Researcher: The target is a bacterial HicB family antitoxin, from a type II toxin-antitoxin system.

Target sequence: MPREYEYTVILEYDEEIDEYAALVPALPGCTSQGKTSEEALANVREAIRGHIEALRQLGREVPVEDRVKVAV

Starting nanobody: QVQLQESGGGLVQAGGSLRLSCAASGTSLKYRFTGWYRQAPGKEREFVATILTSDITVYADSVKGRFTISRDNAKNTVYLQMNSLKPEDTAVYYCAVGNPAALRDEDDYDYWGQGTQVTVSS

Predicted complex (target, then binder):
Amino acid sequence: MPREYEYTVILEYDEEIDEYAALVPALPGCTSQGKTSEEALANVREAIRGHIEALRQLGREVPVEDRVKVAV
Amino acid sequence: QVQLQESGGGLVQAGGSLRLSCAASGTSLKYRFTGWYRQAPGKEREFVATILTSDITVYADSVKGRFTISRDNAKNTVYLQMNSLKPEDTAVYYCAVGNPAALRDEDDYDYWGQGTQVTVSS
């Protein structure tokens, strides 16, 4: 298993709750929120750790994200 | 102000069922881990269950197969369905909200309810 995981984080403003959400596409359901985008980003690190622990406790694979360059 | 209010506790005979509710105000549960913990007299508070999504739930071994955690985002409420209750399930049950780095690390939860008593008699 990797010592570190690197994931893409998407920041969105959620008008329903009047807060920013940080979403991790490679880890469906792994999210955080905060009153500012900076707070949501700071919180997402802990959310990712908790999500990975949950997947391991369920015996599920932890996704690994990678990048691919494509010439167009 | 953020508040978590547990309800649904009470006295029940062994083998019975209870459903606990944790209603949140002042914050949304939509993007947060919500967990249930319990504390019996003279014992340390212990982890019971946590939910992130309907597909990502984790339980303590002592409650697996008997308890189910769920969330209703429209009601901003998390539930703990407790079936096949045993006297050793007697405790004050607390809900907590946060993004813990370890699911069992109480220090990482931002908000806690005041608790609801569950008493299981033989």
């Amino acid at each position: 298993m990797p010592r570190e995981y690197e994931y893409t984080v998407i920041l969105e403003y959620d008008e329903e709750i009047d807060e920013y959400a940080a979403l991790v596409p490679a880890l469906p359901g792994c999210t955080s929120q905060g009153k500012t985008s900076e707070e949501a980003l700071a919180n997402v690190r802990e959310a990712i750790r908790g999500h990975i622990e949950a997947l391991r406790q369920l015996g599920r694979e932890v996704p690994v994200e990678d990048r691919v360059k494509v010439a167009v | 102000q953020v508040q978590l209010q547990e309800s649904g506790g009470g006295l029940v005979q062994a083998g019975g069922s209870l459903r606990l509710s944790c209603a949140a105000s002042g914050t949304s549960l939509k993007y947060r881990f919500t967990g249930w913990y319990r504390q019996a007299p003279g014992k340390e508070r212990e982890f019971v269950a946590t939910i992130l999504t309907s597909d990502i739930t984790v339980y303590a071994d002592s409650v697996k197969g008997r308890f189910t955690i769920s969330r209703d985002n429209a009601k901003n409420t998390v539930y703990l369905q407790m079936n096949s209750l045993k006297p050793e399930d007697t405790a004050v049950y607390y809900c907590a909200v946060g993004n813990p780095a370890a699911l069992r690390d109480e220090d990482d939860y931002d908000y806690w309810g005041q608790g609801t008593q569950v008493t299981v008699s033989s």

Numbering each chain sequentially, how does the nanobody sit?

Modeller: In CDR1, Tyr31 lies across the target's strands and Lys30 pairs with target Asp14 and Glu16. CDR2 meets the target's Gly29 loop and the helix bearing His51, which CDR3 also touches. All structures and changes in binding here are computed, with no measurement to confirm them.

Researcher: What do Ser28Thr, Thr53Glu and Ile56Leu do together?

Modeller: This mutant is expected to be a weaker binder. Ser28 originally touches target Ile17 and Gln33, Thr53 meets target Gly29, and Ile56 skims the helix. The mutant cannot be placed reliably, leaving the cause open.

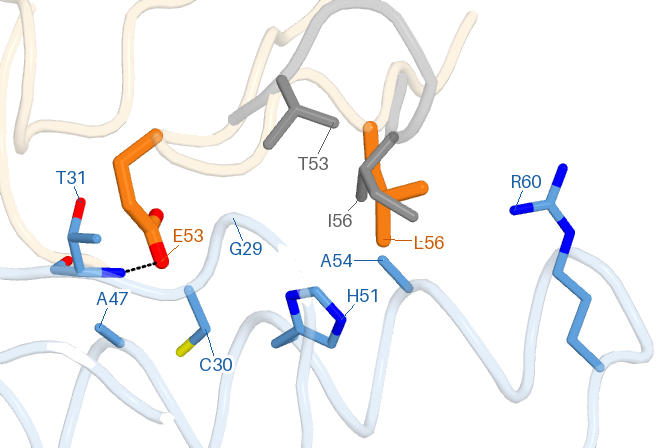
Ile56Leu and Thr53Glu near target Gly29, Thr31 and His51, with old side chains gray, new ones orange and target residues blue. These views use one predicted model apiece and draw its polar contacts as dashes; the text follows the consensus of the predictions, so the two can differ.

Researcher: And Tyr31Gln with Ile56Thr?

Modeller: Again, a weaker binder is expected, with an uncertain pose. Tyr31 hydrogen-bonds to target Asp14 and covers Ile17 and Ala21, a surface glutamine may fill poorly. Ile56 makes little contact to lose.

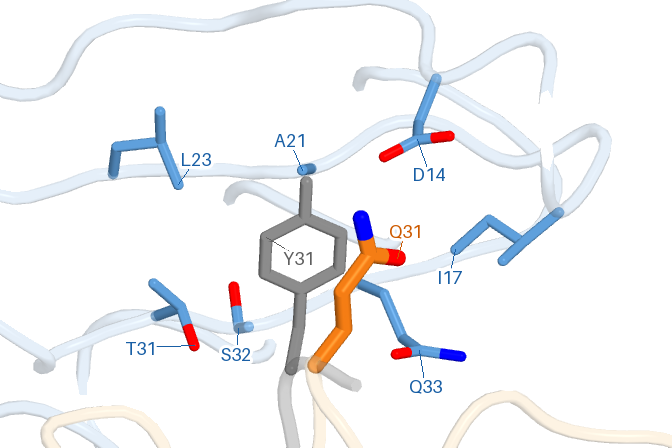
Tyr31Gln, laid onto the earlier pose, beside target Asp14, Ile17 and Gln33.

Researcher: What about Phe33Val and Val58Ile?

Modeller: That is expected to be a much stronger binder, and becomes the best design so far. Val33 gives up phenylalanine's contact with target Gly50, while the longer Ile58 reaches target Leu58 as well as Ala54. Binder Thr53 and Ser54 gain hydrogen bonds to the backbone of target Thr31 and Gly29, though Ser28 loses its contacts and Lys30 its bridge to target Glu16. A closer CDR2 fit may explain the gain, but neither edit is isolated.

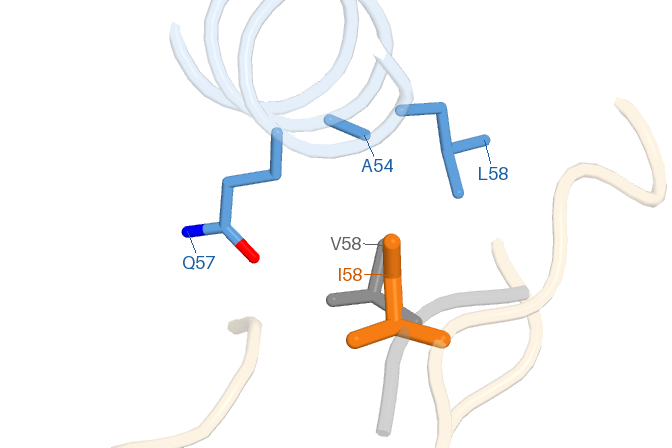
Val58Ile beside target Ala54, Gln57 and Leu58.

Researcher: From there, Pro100Thr and Arg104His in CDR3?

Modeller: Expect a much weaker binder, with no dependable pose. Pro100 rests against target Asn43, Glu46 and Ala47, and Arg104 hydrogen-bonds to target Gln57. Losing proline's rigidity could loosen the loop.

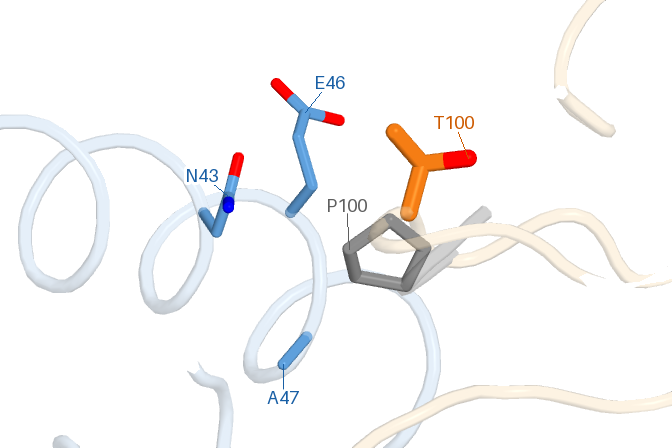
Pro100Thr beside target Asn43, Glu46 and Ala47.

Researcher: Tyr31Asn with Leu103His?

Modeller: This pair is expected to give a much weaker binder. Its placement is unclear, but it removes both the ring covering the target's strands and the leucine against target Glu53 and Ala54. Polar replacements probably pack less well.

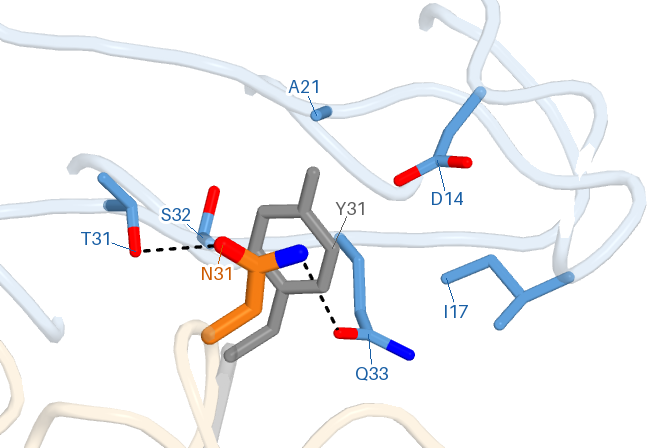
Tyr31Asn beside target Asp14, Ile17 and Gln33.

Researcher: How do Ser28Arg and Leu52Glu fare?

Modeller: The mutant is expected to be a much weaker binder, and its pose is unresolved. Ser28 only grazes target Ile17, and Leu52 target Gly50, His51 and Ala54. Burying a charge beside that helix could be costly.

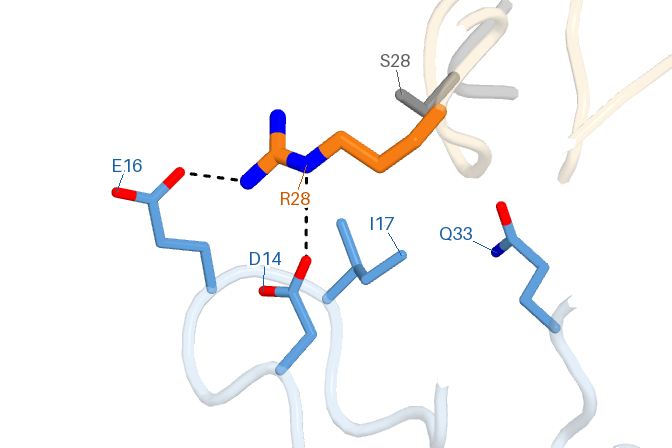
Ser28Arg near target Asp14, Glu16 and Ile17.

Researcher: Pro100Ile and Ala101Leu?

Modeller: A much weaker binder is expected. Both original residues sit against target Glu46. Bulkier ones might disturb the loop's fit, though no trustworthy pose shows this.

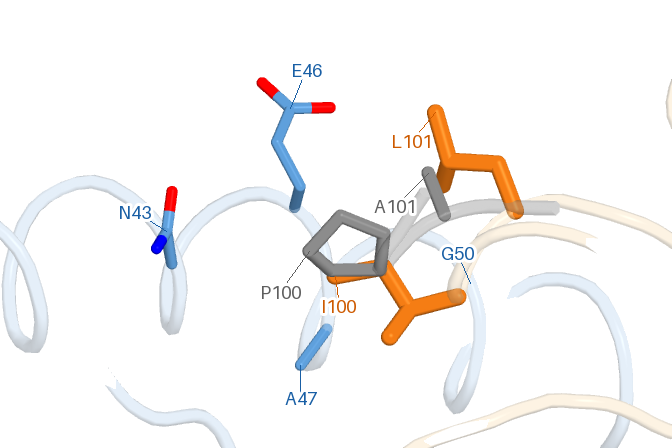
Pro100Ile and Ala101Leu beside target Asn43, Glu46 and Ala47.

Researcher: What comes of Ile56Leu, Ala101Gly and Arg104Asp?

Modeller: Together they are expected to make a stronger binder, now the best design so far. Leu56 keeps isoleucine's contacts with target His51 and Leu55, Gly101 only brushes target Glu46, and Asp104 lacks arginine's hydrogen bond to target Gln57. These contacts don't explain the gain.

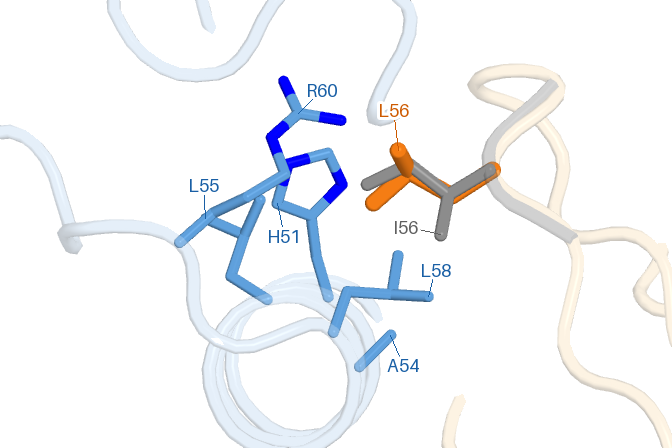
Ile56Leu beside target His51, Leu55 and Leu58.

Researcher: With those kept, Ser28Arg and Tyr31His?

Modeller: This is expected to be a weaker binder. Arg28 gains salt bridges to target Asp14 and Glu16, but His31, despite bonding to target Thr31, loses tyrosine's bond to Asp14 and most of its packing. Binder Lys30 loses its salt bridge and Thr53 a hydrogen bond. The new charge pairs apparently cannot compensate.

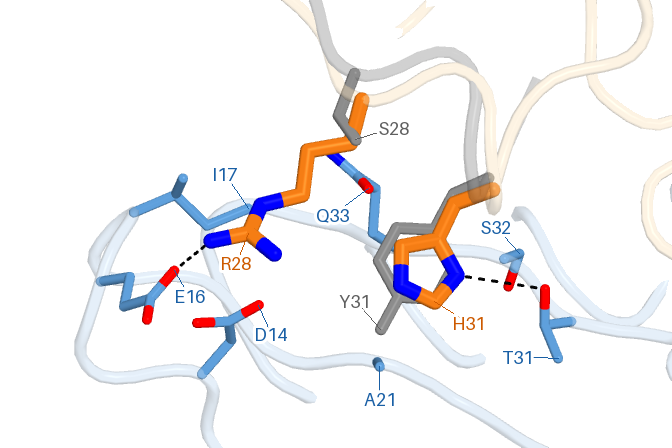
Tyr31His and Ser28Arg near target Asp14, Glu16 and Thr31.

Researcher: Thr53Asp, Pro100Ser and Leu103Pro?

Modeller: The expectation is a much weaker binder, without a settled pose. Thr53 hydrogen-bonds to target Gly29 and Thr31, and aspartate lacks its donor hydroxyl. The other edits replace two CDR3 contacts with the helix, so the cause is ambiguous.

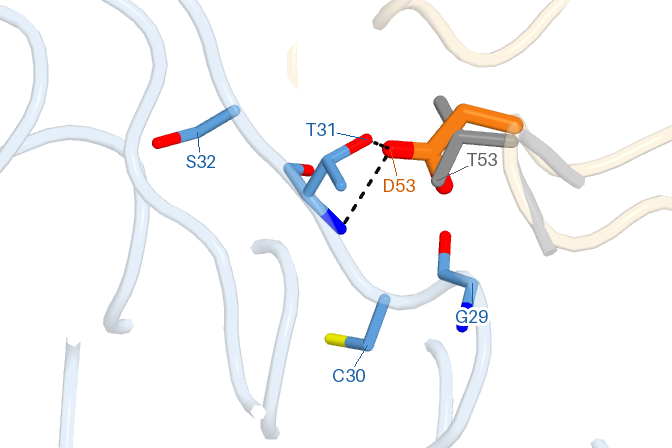
Thr53Asp beside target Gly29, Cys30 and Thr31.

Researcher: And Leu56Lys with Gly101Val?

Modeller: These are expected to yield a much weaker binder that cannot be positioned with confidence. Lysine brings charge to leucine's site on target His51 and Leu55, near Arg60, which may repel it. Valine adds bulk where glycine skims the helix.

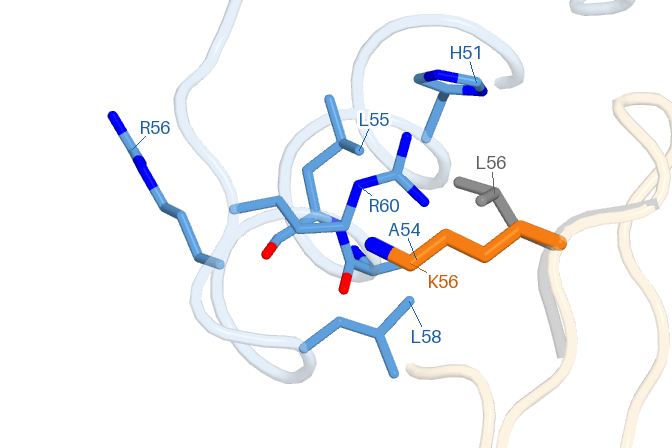
Leu56Lys, laid onto the earlier pose, near target His51, Leu55 and Arg60.

Researcher: Tyr31Ser and Ser54Val?

Modeller: Here a much weaker binder is expected, its pose in doubt. Serine is too small for tyrosine's footprint on the strands, and valine cannot make Ser54's side-chain hydrogen bond to target His51. Either could matter.

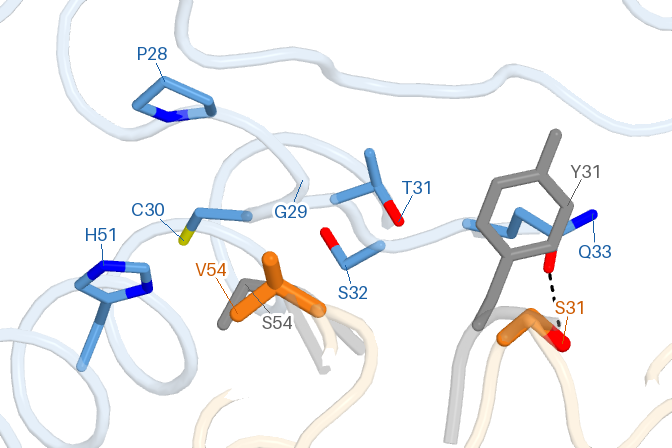
Tyr31Ser and Ser54Val near target Gly29, Thr31 and His51.

Researcher: What about Ser54Asp, Leu56Met and Gly101Lys?

Modeller: That mutant is expected to be a much weaker binder. Met56 adds contact with target Ala54, Lys101 meets target Glu46, and CDR1 regains some starting contacts. However, Asp54 loses serine's bonds to target Gly29 and His51, Thr53 its bonds to the target backbone, and Leu52 its contact with target His51. Loosening CDR2 probably outweighs the gains.

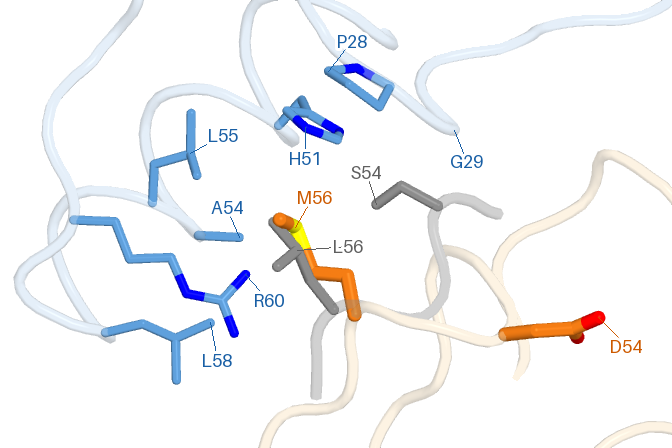
Leu56Met and Ser54Asp near target Gly29, His51 and Leu55.

Researcher: Tyr31Phe with Leu103Gln?

Modeller: Expect a much weaker binder, with no clear placement. Phenylalanine keeps the ring but lacks the hydroxyl for target Asp14, while glutamine makes the contact at target Ala54 polar. The two effects cannot be separated.

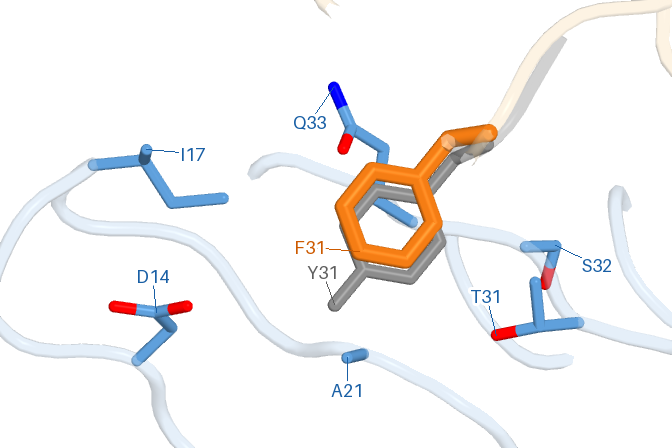
Tyr31Phe beside target Asp14, Ile17 and Ala21.

Researcher: Tyr31Asp and Pro100Gly?

Modeller: They are expected to produce a much weaker binder. Asp31 merely grazes target Gln33, Gly100 hardly meets the helix, and Thr53 loses a hydrogen bond to target Thr31. Both smaller residues give up packing, a plausible cause.

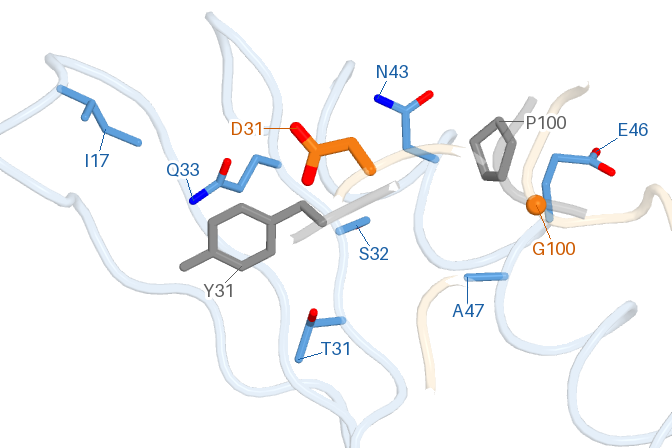
Tyr31Asp and Pro100Gly near target Ile17, Gln33 and Glu46.

Researcher: How about Leu52Phe and Leu103Ile?

Modeller: A much weaker binder is expected. Phe52 touches target Gly50 and Ala54 instead of His51, Ile103 trades target Ala54 for Gly50, and Thr53 loses a bond to target Thr31. Both remain hydrophobic, so shape seems to matter.

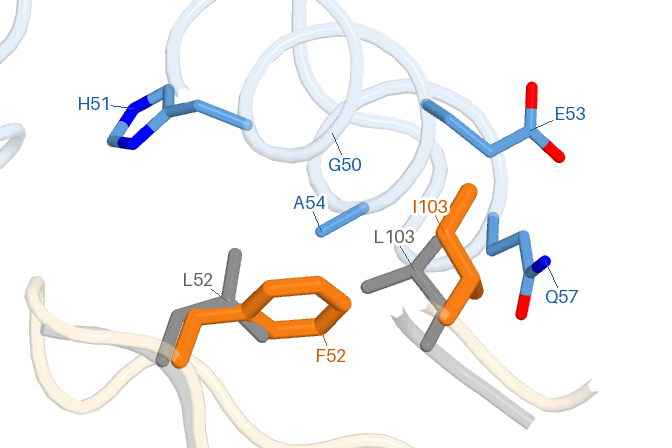
Leu103Ile and Leu52Phe beside target Gly50, His51 and Ala54.

Researcher: And Leu52Phe with Leu56Val?

Modeller: This too is expected to be a much weaker binder, and its pose is unreliable. Both leucines lie against target His51, where a larger ring and a shorter valine may fit badly.

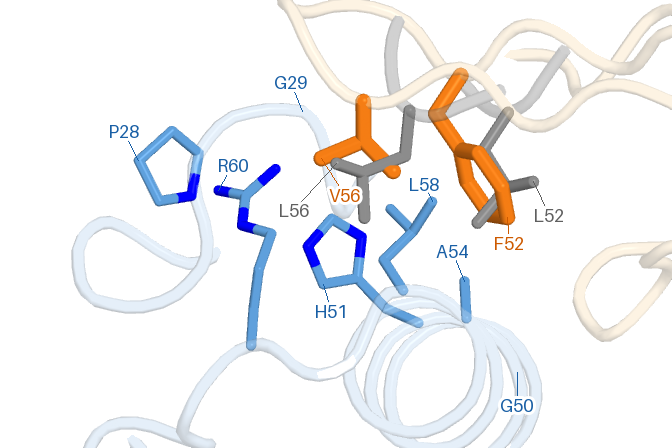
Leu56Val and Leu52Phe near target Gly29, His51 and Ala54.

Researcher: Ser28Thr and Arg32Lys?

Modeller: This mutant is expected to be a stronger binder, so both edits stay. Thr28 settles against target Ile17, which serine only brushes, while Lys32, like arginine, scarcely touches target Gln33. Threonine's extra methyl may help, although it isn't tested alone.

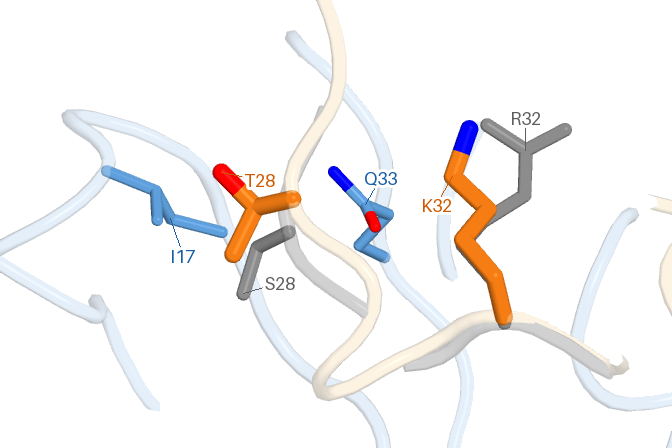
Ser28Thr and Arg32Lys near target Ile17 and Gln33.

Researcher: Which design is best overall?

Modeller: That last one, carrying Ser28Thr, Arg32Lys, Phe33Val, Ile56Leu, Val58Ile, Ala101Gly and Arg104Asp. It is expected to be a much stronger binder than the start, with moderate confidence in its interface.

Final sequence: QVQLQESGGGLVQAGGSLRLSCAASGTTLKYKVTGWYRQAPGKEREFVATILTSDLTIYADSVKGRFTISRDNAKNTVYLQMNSLKPEDTAVYYCAVGNPGALDDEDDYDYWGQGTQVTVSS

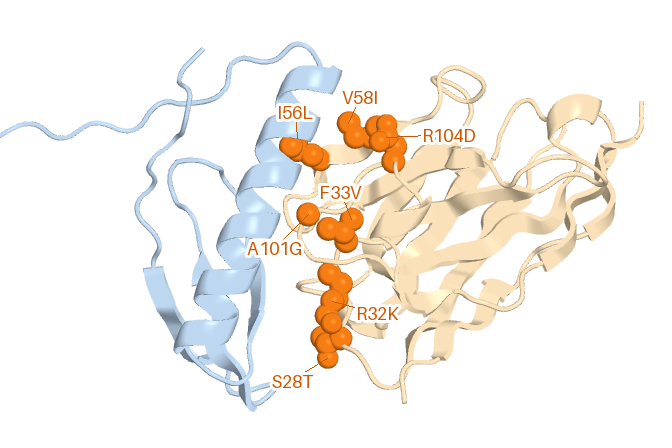
The final complex, with the target pale blue, the binder pale orange and side chains that differ from the start as orange spheres.

Researcher: What does this target want from a binder?

Modeller: On the target's strands, the predictions favor binder Tyr31, whose ring supplies packing and whose hydroxyl can bond to Asp14. Beside it, positive Lys30 pairs with target Asp14 and Thr28 meets target Ile17. In CDR2, they favor small hydroxyl residues, Thr53 and Ser54, bonding to target Gly29, Thr31 and His51. Along the helix, they favor aliphatic shapes: binder Leu52 and Leu56 at target His51, Ile58 at target Ala54 and Leu58, Pro100 at target Glu46 and Ala47, and Leu103 at target Glu53 and Ala54.

Edits always come in groups, so single-position lessons are inferences. Still, the predictions argue against replacing Tyr31, Pro100 or Leu103, putting charge at binder positions 52, 53, 54 or 56, and adding bulk at 52 or 101.